The target is a metal-binding protein from Zobellella, or possibly one domain of it: MVQQRRLFNPETEMTHAHDLLHTLLAHARPVPATHIHAFVAERFGKAARFCTCSHQDLSLDELLPIMQAKGKLVLTEQGWQLNFAEVCAH

The starting binder is a nanobody: QVQLVESGGGMVQPGGSLRLSCAASGFISDDDIMSWVRRAPGKGPEWVSTISESLGIKNYADSVKGRFTISRDNAKNTLYLQMNSLKPEDTALYYCAAWIYYDADFHWGQGTQVTVSS

In silico complex, binder last:
Amino acid sequence: MVQQRRLFNPETEMTHAHDLLHTLLAHARPVPATHIHAFVAERFGKAARFCTCSHQDLSLDELLPIMQAKGKLVLTEQGWQLNFAEVCAH
Amino acid sequence: QVQLVESGGGMVQPGGSLRLSCAASGFISDDDIMSWVRRAPGKGPEWVSTISESLGIKNYADSVKGRFTISRDNAKNTLYLQMNSLKPEDTALYYCAAWIYYDADFHWGQGTQVTVSS
Repeated sequence: MVQQRRLFNPETEMTHAHDLLHTLLAHARPVPATHIHAFVAERFGKAARFCTCSHQDLSLDELLPIMQAKGKLVLTEQGWQLNFAEVCAH
Repeated sequence: QVQLVESGGGMVQPGGSLRLSCAASGFISDDDIMSWVRRAPGKGPEWVSTISESLGIKNYADSVKGRFTISRDNAKNTLYLQMNSLKPEDTALYYCAAWIYYDADFHWGQGTQVTVSS
């Protein structure tokens, strides 16, 4: 059941960045910068901590710049979304 | 390795219809997400539509909602985009994309050109 992926034990479990990216892509629409914390809290919990392959115990505010620097996310006038710039012109 | 080949593009008049196809080869699981993304002349990429089989979700950009329909035929491993009531602003190179969860990355096709002009 999909809701089990949203439950976590904050003492033993962190949300991997891939789950955030997957969730943003499934939502599809850009998430305004003013709403991204609420969006994430609704889906992963207010106390969620995040990890990547090389980082542990991140807040959302720490994770977002990392995903942006890696080219996974972009922030536009419409909000946060997956980065589609890697699409090949040829 | 996933490979994607788009087809079905062409020239149509405003108000016309086209159906794009994207044939996938290689393994795509239920956790993977399929999308259509377009690039108009002189513009950056614009997300068009996304389908997630595992979540039962179809989503569309506001500019195409009500006119375009995304669908997938799992038996043929093929993604479709039905485009109705086409407008000149829909003119673009349309790409099929597969988001592979474990890679956290897109795999792209070569694109198929759609031109809407009188």

Residues are numbered sequentially along each chain, not by an antibody convention. The site spans a helical stretch of the target from H18 to H27, the adjoining A28 and R29, loop residue K72, and strand residue L82 with the loop that follows it. The binder's three variable loops, CDR1 to CDR3, meet the helix, while its framework lies against target A28, R29, F84 and V87. Every structure and effect on binding described here is computed, not measured in an experiment.

Each mutant is made from the best design so far, the incumbent, and compared with it.

Problem. What follows from swapping W to F at position 99 and D to E at position 103, both in the binder's CDR3?

Solution. The pair is predicted to improve binding, and this mutant becomes the incumbent. The smaller ring at 99 still rests against target L21, L25 and L82, while E103, like the aspartate before it, only grazes target H18 and K72. Nearby contacts rearrange around target V87, but neither swap can be credited from this comparison alone.

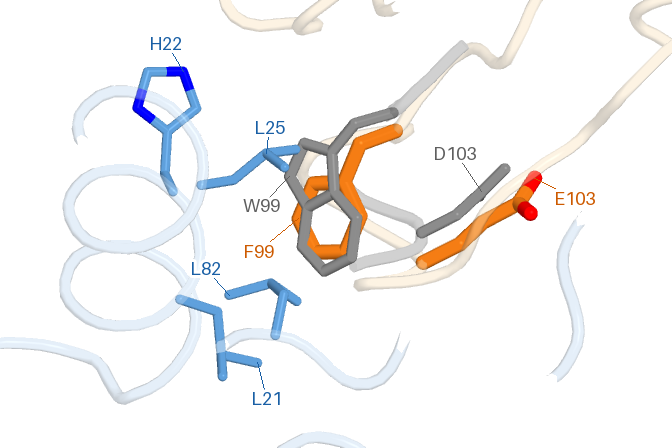
W to F at position 99 and D to E at position 103, with old side chains gray, new ones orange and target L21, H22, L25 and L82 blue. Dashes in these pictures mark polar contacts in a single prediction; the description keeps to bonds found in a majority of the models.

Problem. How does the binder fare with I to P at position 33 in CDR1 and F to L at position 106 in CDR3?

Solution. Binding is predicted to be greatly impaired, so the incumbent stays. I33 lay against target H22, L25 and A26, and F106 against target L25, F84 and V87. The mutant cannot be placed reliably. Lost hydrophobic surface or proline's backbone constraint could be responsible.

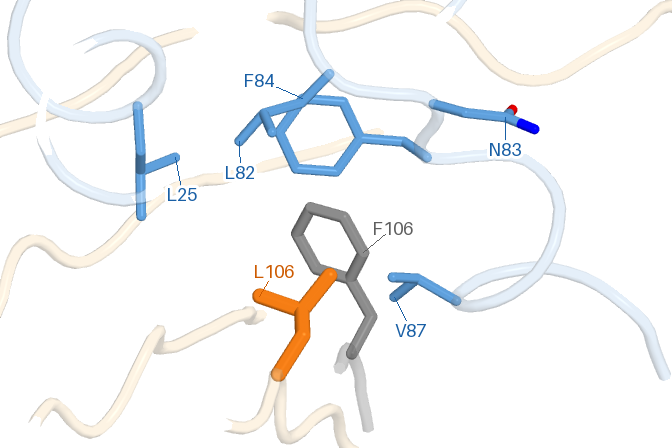
F to L at position 106, with target L25, L82, F84 and V87.

Problem. What about S to R at position 52 in CDR2, together with Y to F at position 101 in CDR3?

Solution. These swaps are predicted to impair binding and are dropped. R52 forms a salt bridge with target D19, whereas serine only brushed target H22. F101, lacking a hydroxyl, loses tyrosine's hydrogen bond to D19 and lies against target H16 and H18. The whole binder shifts, drawing its I33 off target L25 and A26, which may outweigh the new charge pair.

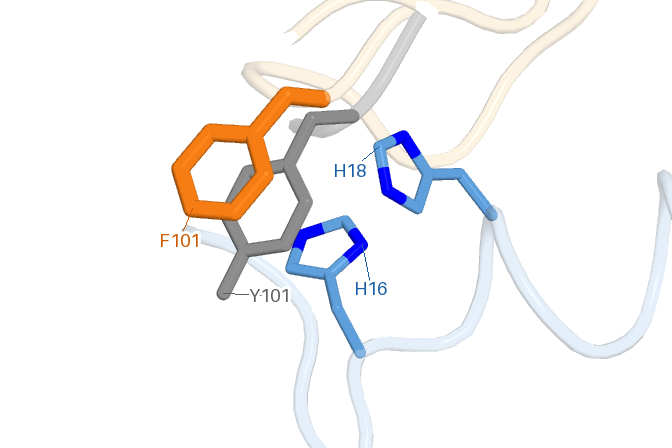
Y to F at position 101 near target H16 and H18, with the old binder overlaid on the new pose.

Problem. What is the effect of T to S at position 50 in CDR2 and F to Y at position 106?

Solution. A large impairment of binding is predicted, and neither swap is kept. No dependable arrangement of the complex emerges. T50 was only marginally in contact with the target, so suspicion falls on putting a hydroxyl among nonpolar target L25, F84 and V87, although the effects cannot be separated.

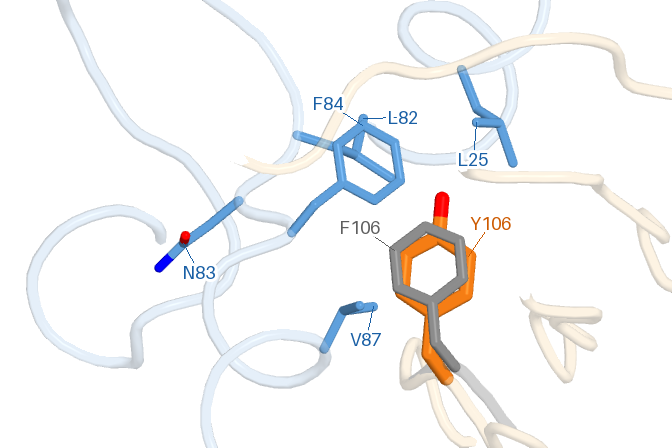
F to Y at position 106, with target L25, L82, F84 and V87.

Problem. What does Y to T at position 101 do by itself?

Solution. It is predicted to impair binding severely, and tyrosine stays. Y101 lies along target H18, D19 and H22, hydrogen bonding to H18 through its backbone and to D19 through its side chain. The mutant's placement is uncertain, but threonine is probably too short to replace either the ring or its distant hydroxyl.

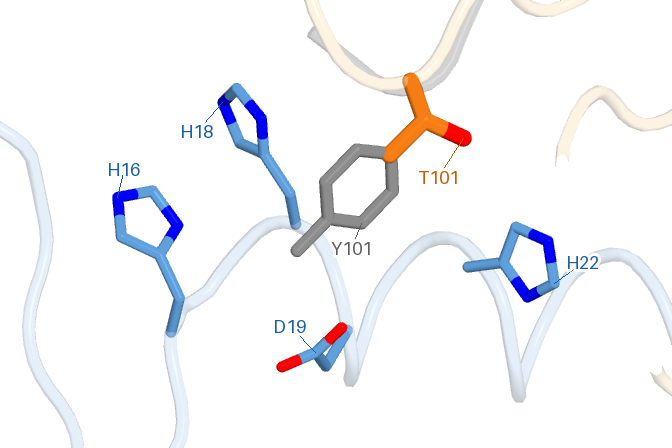
Y to T at position 101, overlaid on the incumbent's pose beside target H16, H18, D19 and H22.

Problem. How do I to T at position 57 in CDR2 and A to G at position 104 in CDR3 affect the design?

Solution. Together they are predicted to improve binding, and both carry forward. Either residue at 57 only skims target A26. G104 gives up alanine's contact with target H18 but keeps the backbone hydrogen bond to target K72. Elsewhere, binder N59 gains contact with target A28, and contacts around target V87 are reshuffled. Glycine may let the loop settle more comfortably, though its contribution is not isolated.

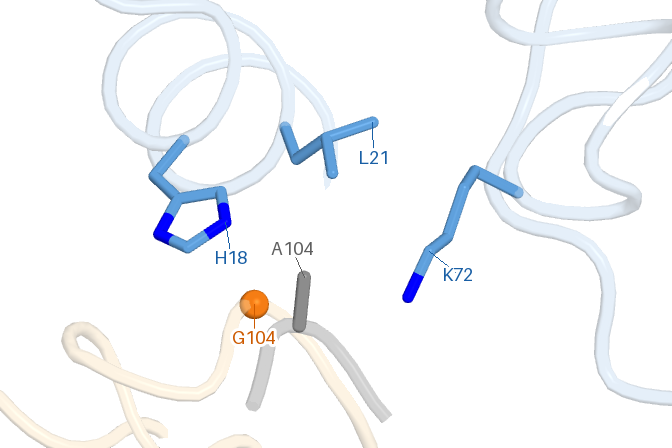
A to G at position 104, with target H18, L21 and K72.

Problem. What happens with D to G at position 31 in CDR1 and Y to A at position 101?

Solution. The mutant is predicted to impair binding and is set aside. Position 31 loses its backbone hydrogen bond to target H22. A101 retains the backbone bond to target H18, but none of tyrosine's side-chain contacts. Both losses plausibly loosen the hold on the helix.

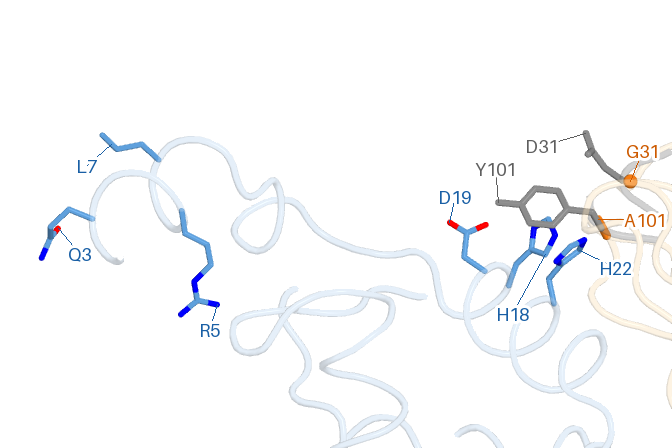
Y to A at position 101 and D to G at position 31, with target residues including H18, D19 and H22.

Problem. How does F to Y at position 99 compare with the incumbent?

Solution. It is predicted to impair binding sharply, so F99 remains. Phenylalanine touches target L21, H22 and L25, while tyrosine exchanges L21 for L82. That difference hardly explains so large an effect. One possibility is the cost of burying a hydroxyl among leucines without a hydrogen-bond partner.

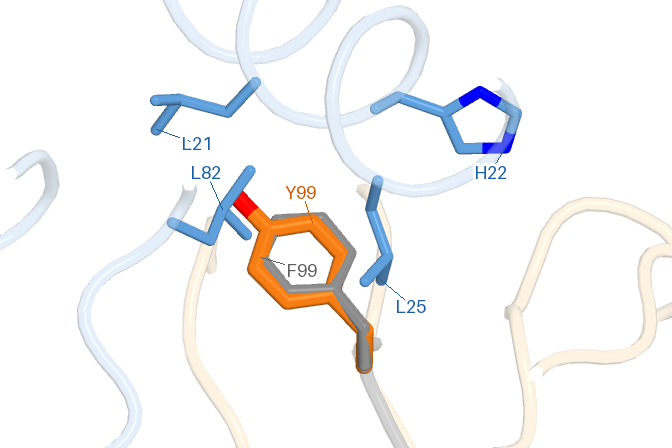
F to Y at position 99, with target L21, H22, L25 and L82.

Problem. What comes of S to V at position 52?

Solution. An improvement in binding is predicted, and V52 joins the incumbent. Serine scarcely reached target A26, whereas valine sits against it, a natural pairing of small nonpolar groups. Binder D31 also gains a salt bridge to target R6, while binder N59 loses its hydrogen bond to the A26 backbone. The closer hydrophobic fit is a likely source of the gain.

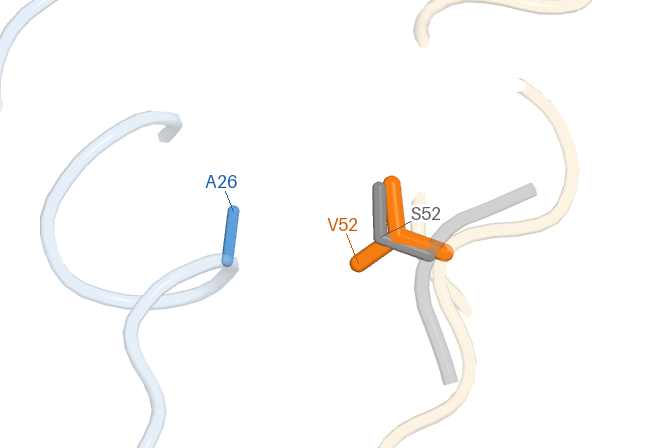
S to V at position 52, beside target A26.

Problem. What does F to L at position 106 do without an accompanying swap?

Solution. Alone, it is predicted to impair binding greatly, and F106 is retained. Phenylalanine spans target L25, L82 and F84. Leucine keeps L82 and F84 but no longer reaches L25, and the salt bridge from binder D31 to target R6 also disappears. Being hydrophobic seems insufficient here without the reach to cross to the helix.

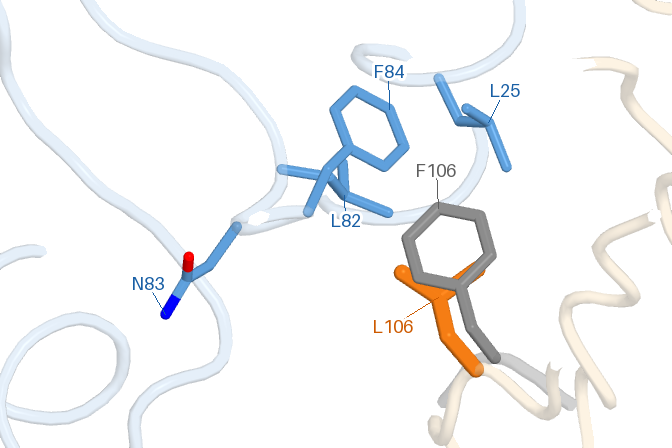
F to L at position 106, with target L25, L82, N83 and F84.

Problem. How does the design respond to D to E at position 105 in CDR3?

Solution. The swap is predicted to impair binding and is not kept. Both acids form a salt bridge with target K72 and sit near the like charge of target E86. These unchanged contacts do not explain the preference for the shorter side chain.

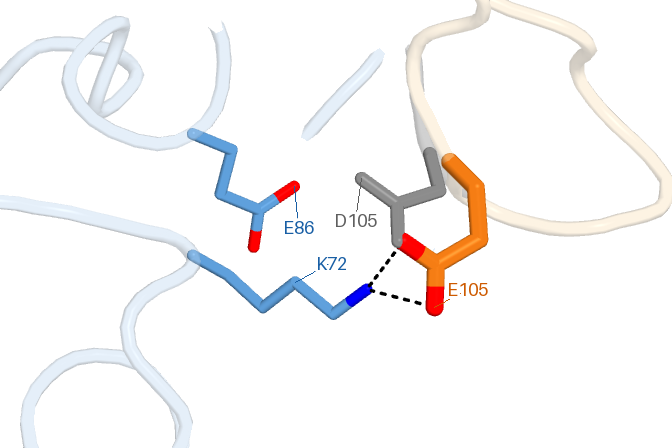
D to E at position 105, with target K72 and E86.

Problem. What follows from E to D at position 103, which restores the starting residue?

Solution. The reversal is predicted to impair binding, so E103 stays. Either acid makes only glancing contact with target H18 and K72, although the mutant loses the salt bridge between binder D31 and target R6. Glutamate's advantage may therefore be indirect, perhaps through loop shape.

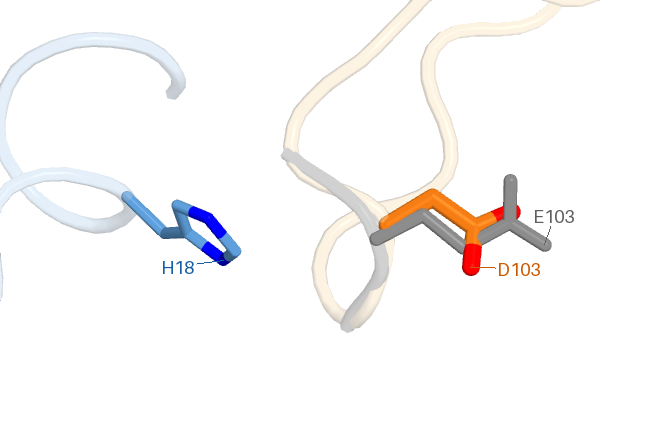
E to D at position 103, near target H18.

Problem. What is the result of F to D at position 99?

Solution. Predicted binding is badly impaired, and the incumbent stands. The mutant has no trustworthy docked position. Aspartate would remove the ring from target L21, H22 and L25 and bring a charge to a largely nonpolar patch, where shedding water is probably costly.

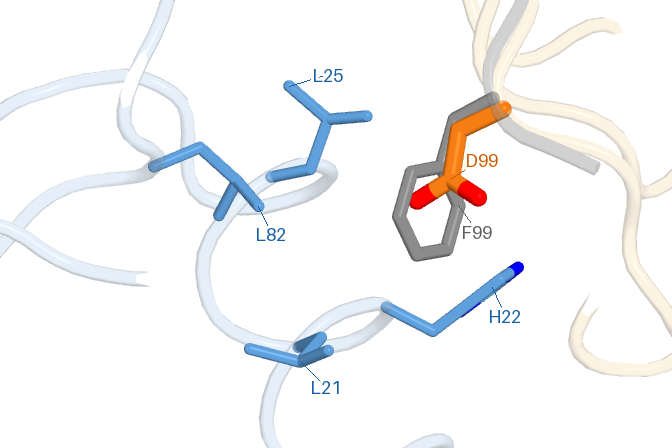
F to D at position 99, overlaid on the incumbent's pose with target L21, H22, L25 and L82.

Problem. And what of F to W at position 99, which brings back the original side chain?

Solution. This swap is predicted to improve binding and is carried forward. Tryptophan keeps target L21, H22 and L25 and extends to H18, while binder N59 regains its hydrogen bond to the backbone of target A26. The broader ring seems to cover the helix better. The first mutant's gain may thus have come from E103, though intervening swaps could have changed the preference at 99.

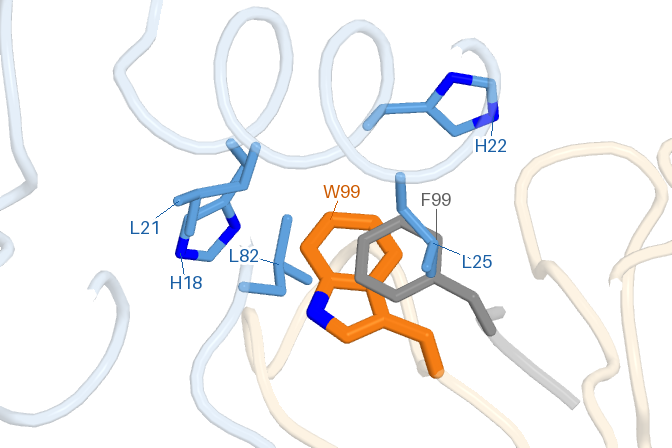
F to W at position 99, with target H18, L21, H22, L25 and L82.

Problem. How do D to E at position 105 and F to L at position 106 behave together in this incumbent?

Solution. They are predicted to impair binding heavily and are discarded. D105 paired with target K72, and F106 joined target L25, L82 and F84, but the mutant cannot be positioned with confidence. Each swap was unfavorable alone, and combining them alongside W99 brings no rescue.

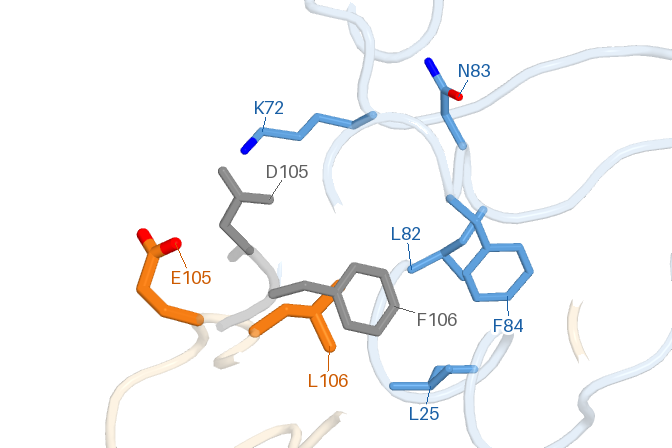
F to L at position 106 and D to E at position 105, with target L25, K72, L82 and F84.

Problem. What does G to Y at position 104 do?

Solution. It is predicted to impair binding by a wide margin, so glycine remains. G104 bonds to target K72 through its backbone, and no reliable complex is found with tyrosine. A bulky ring may not fit here, or may disfavor the loop shape that supports this bond.

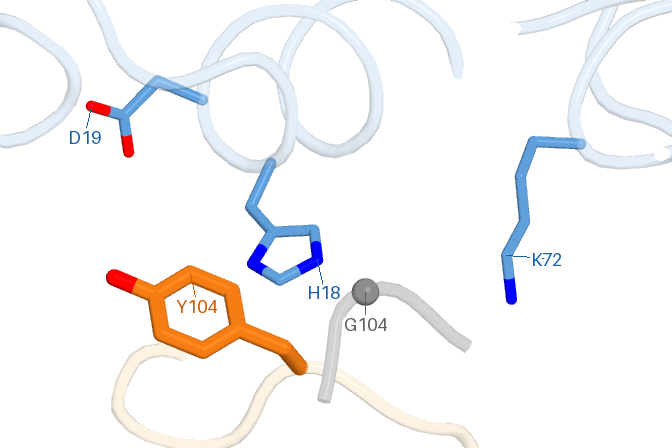
G to Y at position 104, with target H18, D19 and K72.

Problem. How does a mutant with I to L at position 33 and L to H at position 55, in CDR2, fare?

Solution. The pair is predicted to impair binding, and neither is adopted. L33 touches the same target residues as isoleucine, H22, L25 and A26, while H55 loses leucine's faint contact with A26. Altered branching at 33 or added polarity at 55 could matter, but the contacts do not settle which.

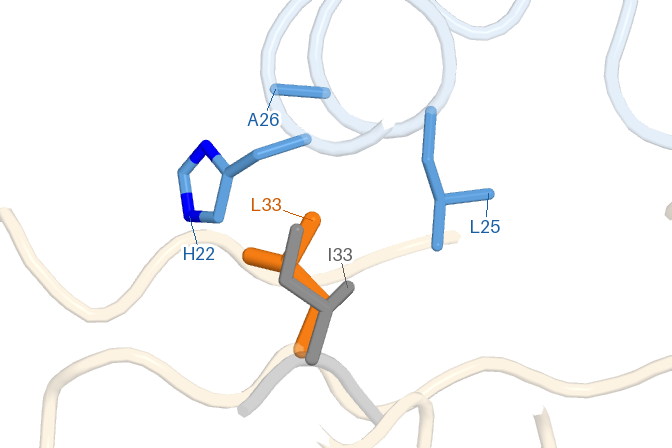
I to L at position 33, with target H22, L25 and A26.

Problem. What is the effect of Y to H at position 101?

Solution. A large impairment of binding is predicted, leaving Y101 in place. Histidine keeps tyrosine's contacts and even adds a hydrogen bond to target H22. However, binder D31 and N59 lose their hydrogen bonds to target H22 and A26, and binder W99 leaves target H18. The smaller ring may satisfy its own partners at the expense of the wider interface.

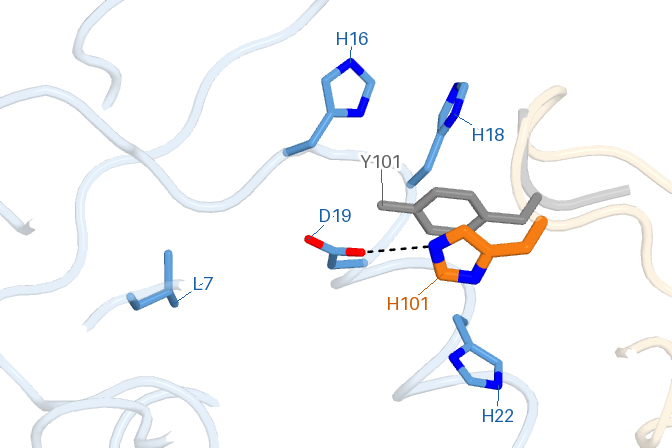
Y to H at position 101, with target L7, H16, H18, D19 and H22.

Problem. What happens with Y to Q at position 101?

Solution. Glutamine is predicted to impair binding greatly and is not kept. The mutant's position on the target is unresolved. An amide can hydrogen bond, but this flexible side chain probably cannot replace tyrosine's broad face against target H18, D19 and H22.

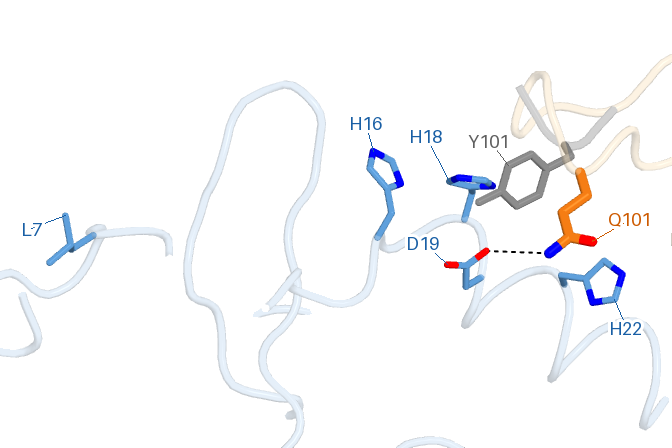
Y to Q at position 101, overlaid on the incumbent's pose with target residues including H18, D19 and H22.

The best design overall is the remaining incumbent: QVQLVESGGGMVQPGGSLRLSCAASGFISDDDIMSWVRRAPGKGPEWVSTIVESLGTKNYADSVKGRFTISRDNAKNTLYLQMNSLKPEDTALYYCAAWIYYEGDFHWGQGTQVTVSS

It differs from the start by S to V at position 52, I to T at position 57, D to E at position 103 and A to G at position 104. Its interface is modelled with confidence, and it is predicted to bind far better than the starting nanobody.

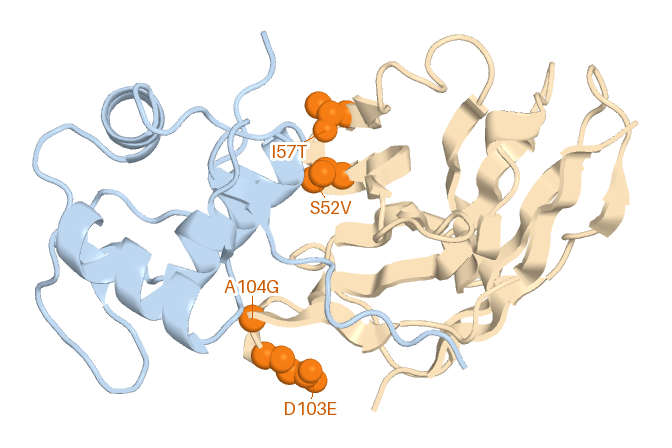
The whole final complex, with the target pale blue, the binder pale orange and side chains that differ from the start as orange spheres.

Against this target, the predictions favor an interface carried by aromatic CDR3 side chains: W99 across target H18, L21, H22 and L25, Y101 along the helix with a hydrogen bond to target D19, and F106 linking target L25 to L82 and F84. Around them, they favor branched nonpolar I33 and V52 near target A26, a small residue at 104 and aspartate at 105 facing target K72, and glutamate at 103. G104 and T57 are supported only as a pair. Framework contacts with target R29, F84 and V87 persist, but no swap tests them. The predictions argue against a hydroxyl or negative charge at 99, leucine and probably tyrosine at 106, bulk at 104, and replacing Y101, even with a residue that makes more hydrogen bonds.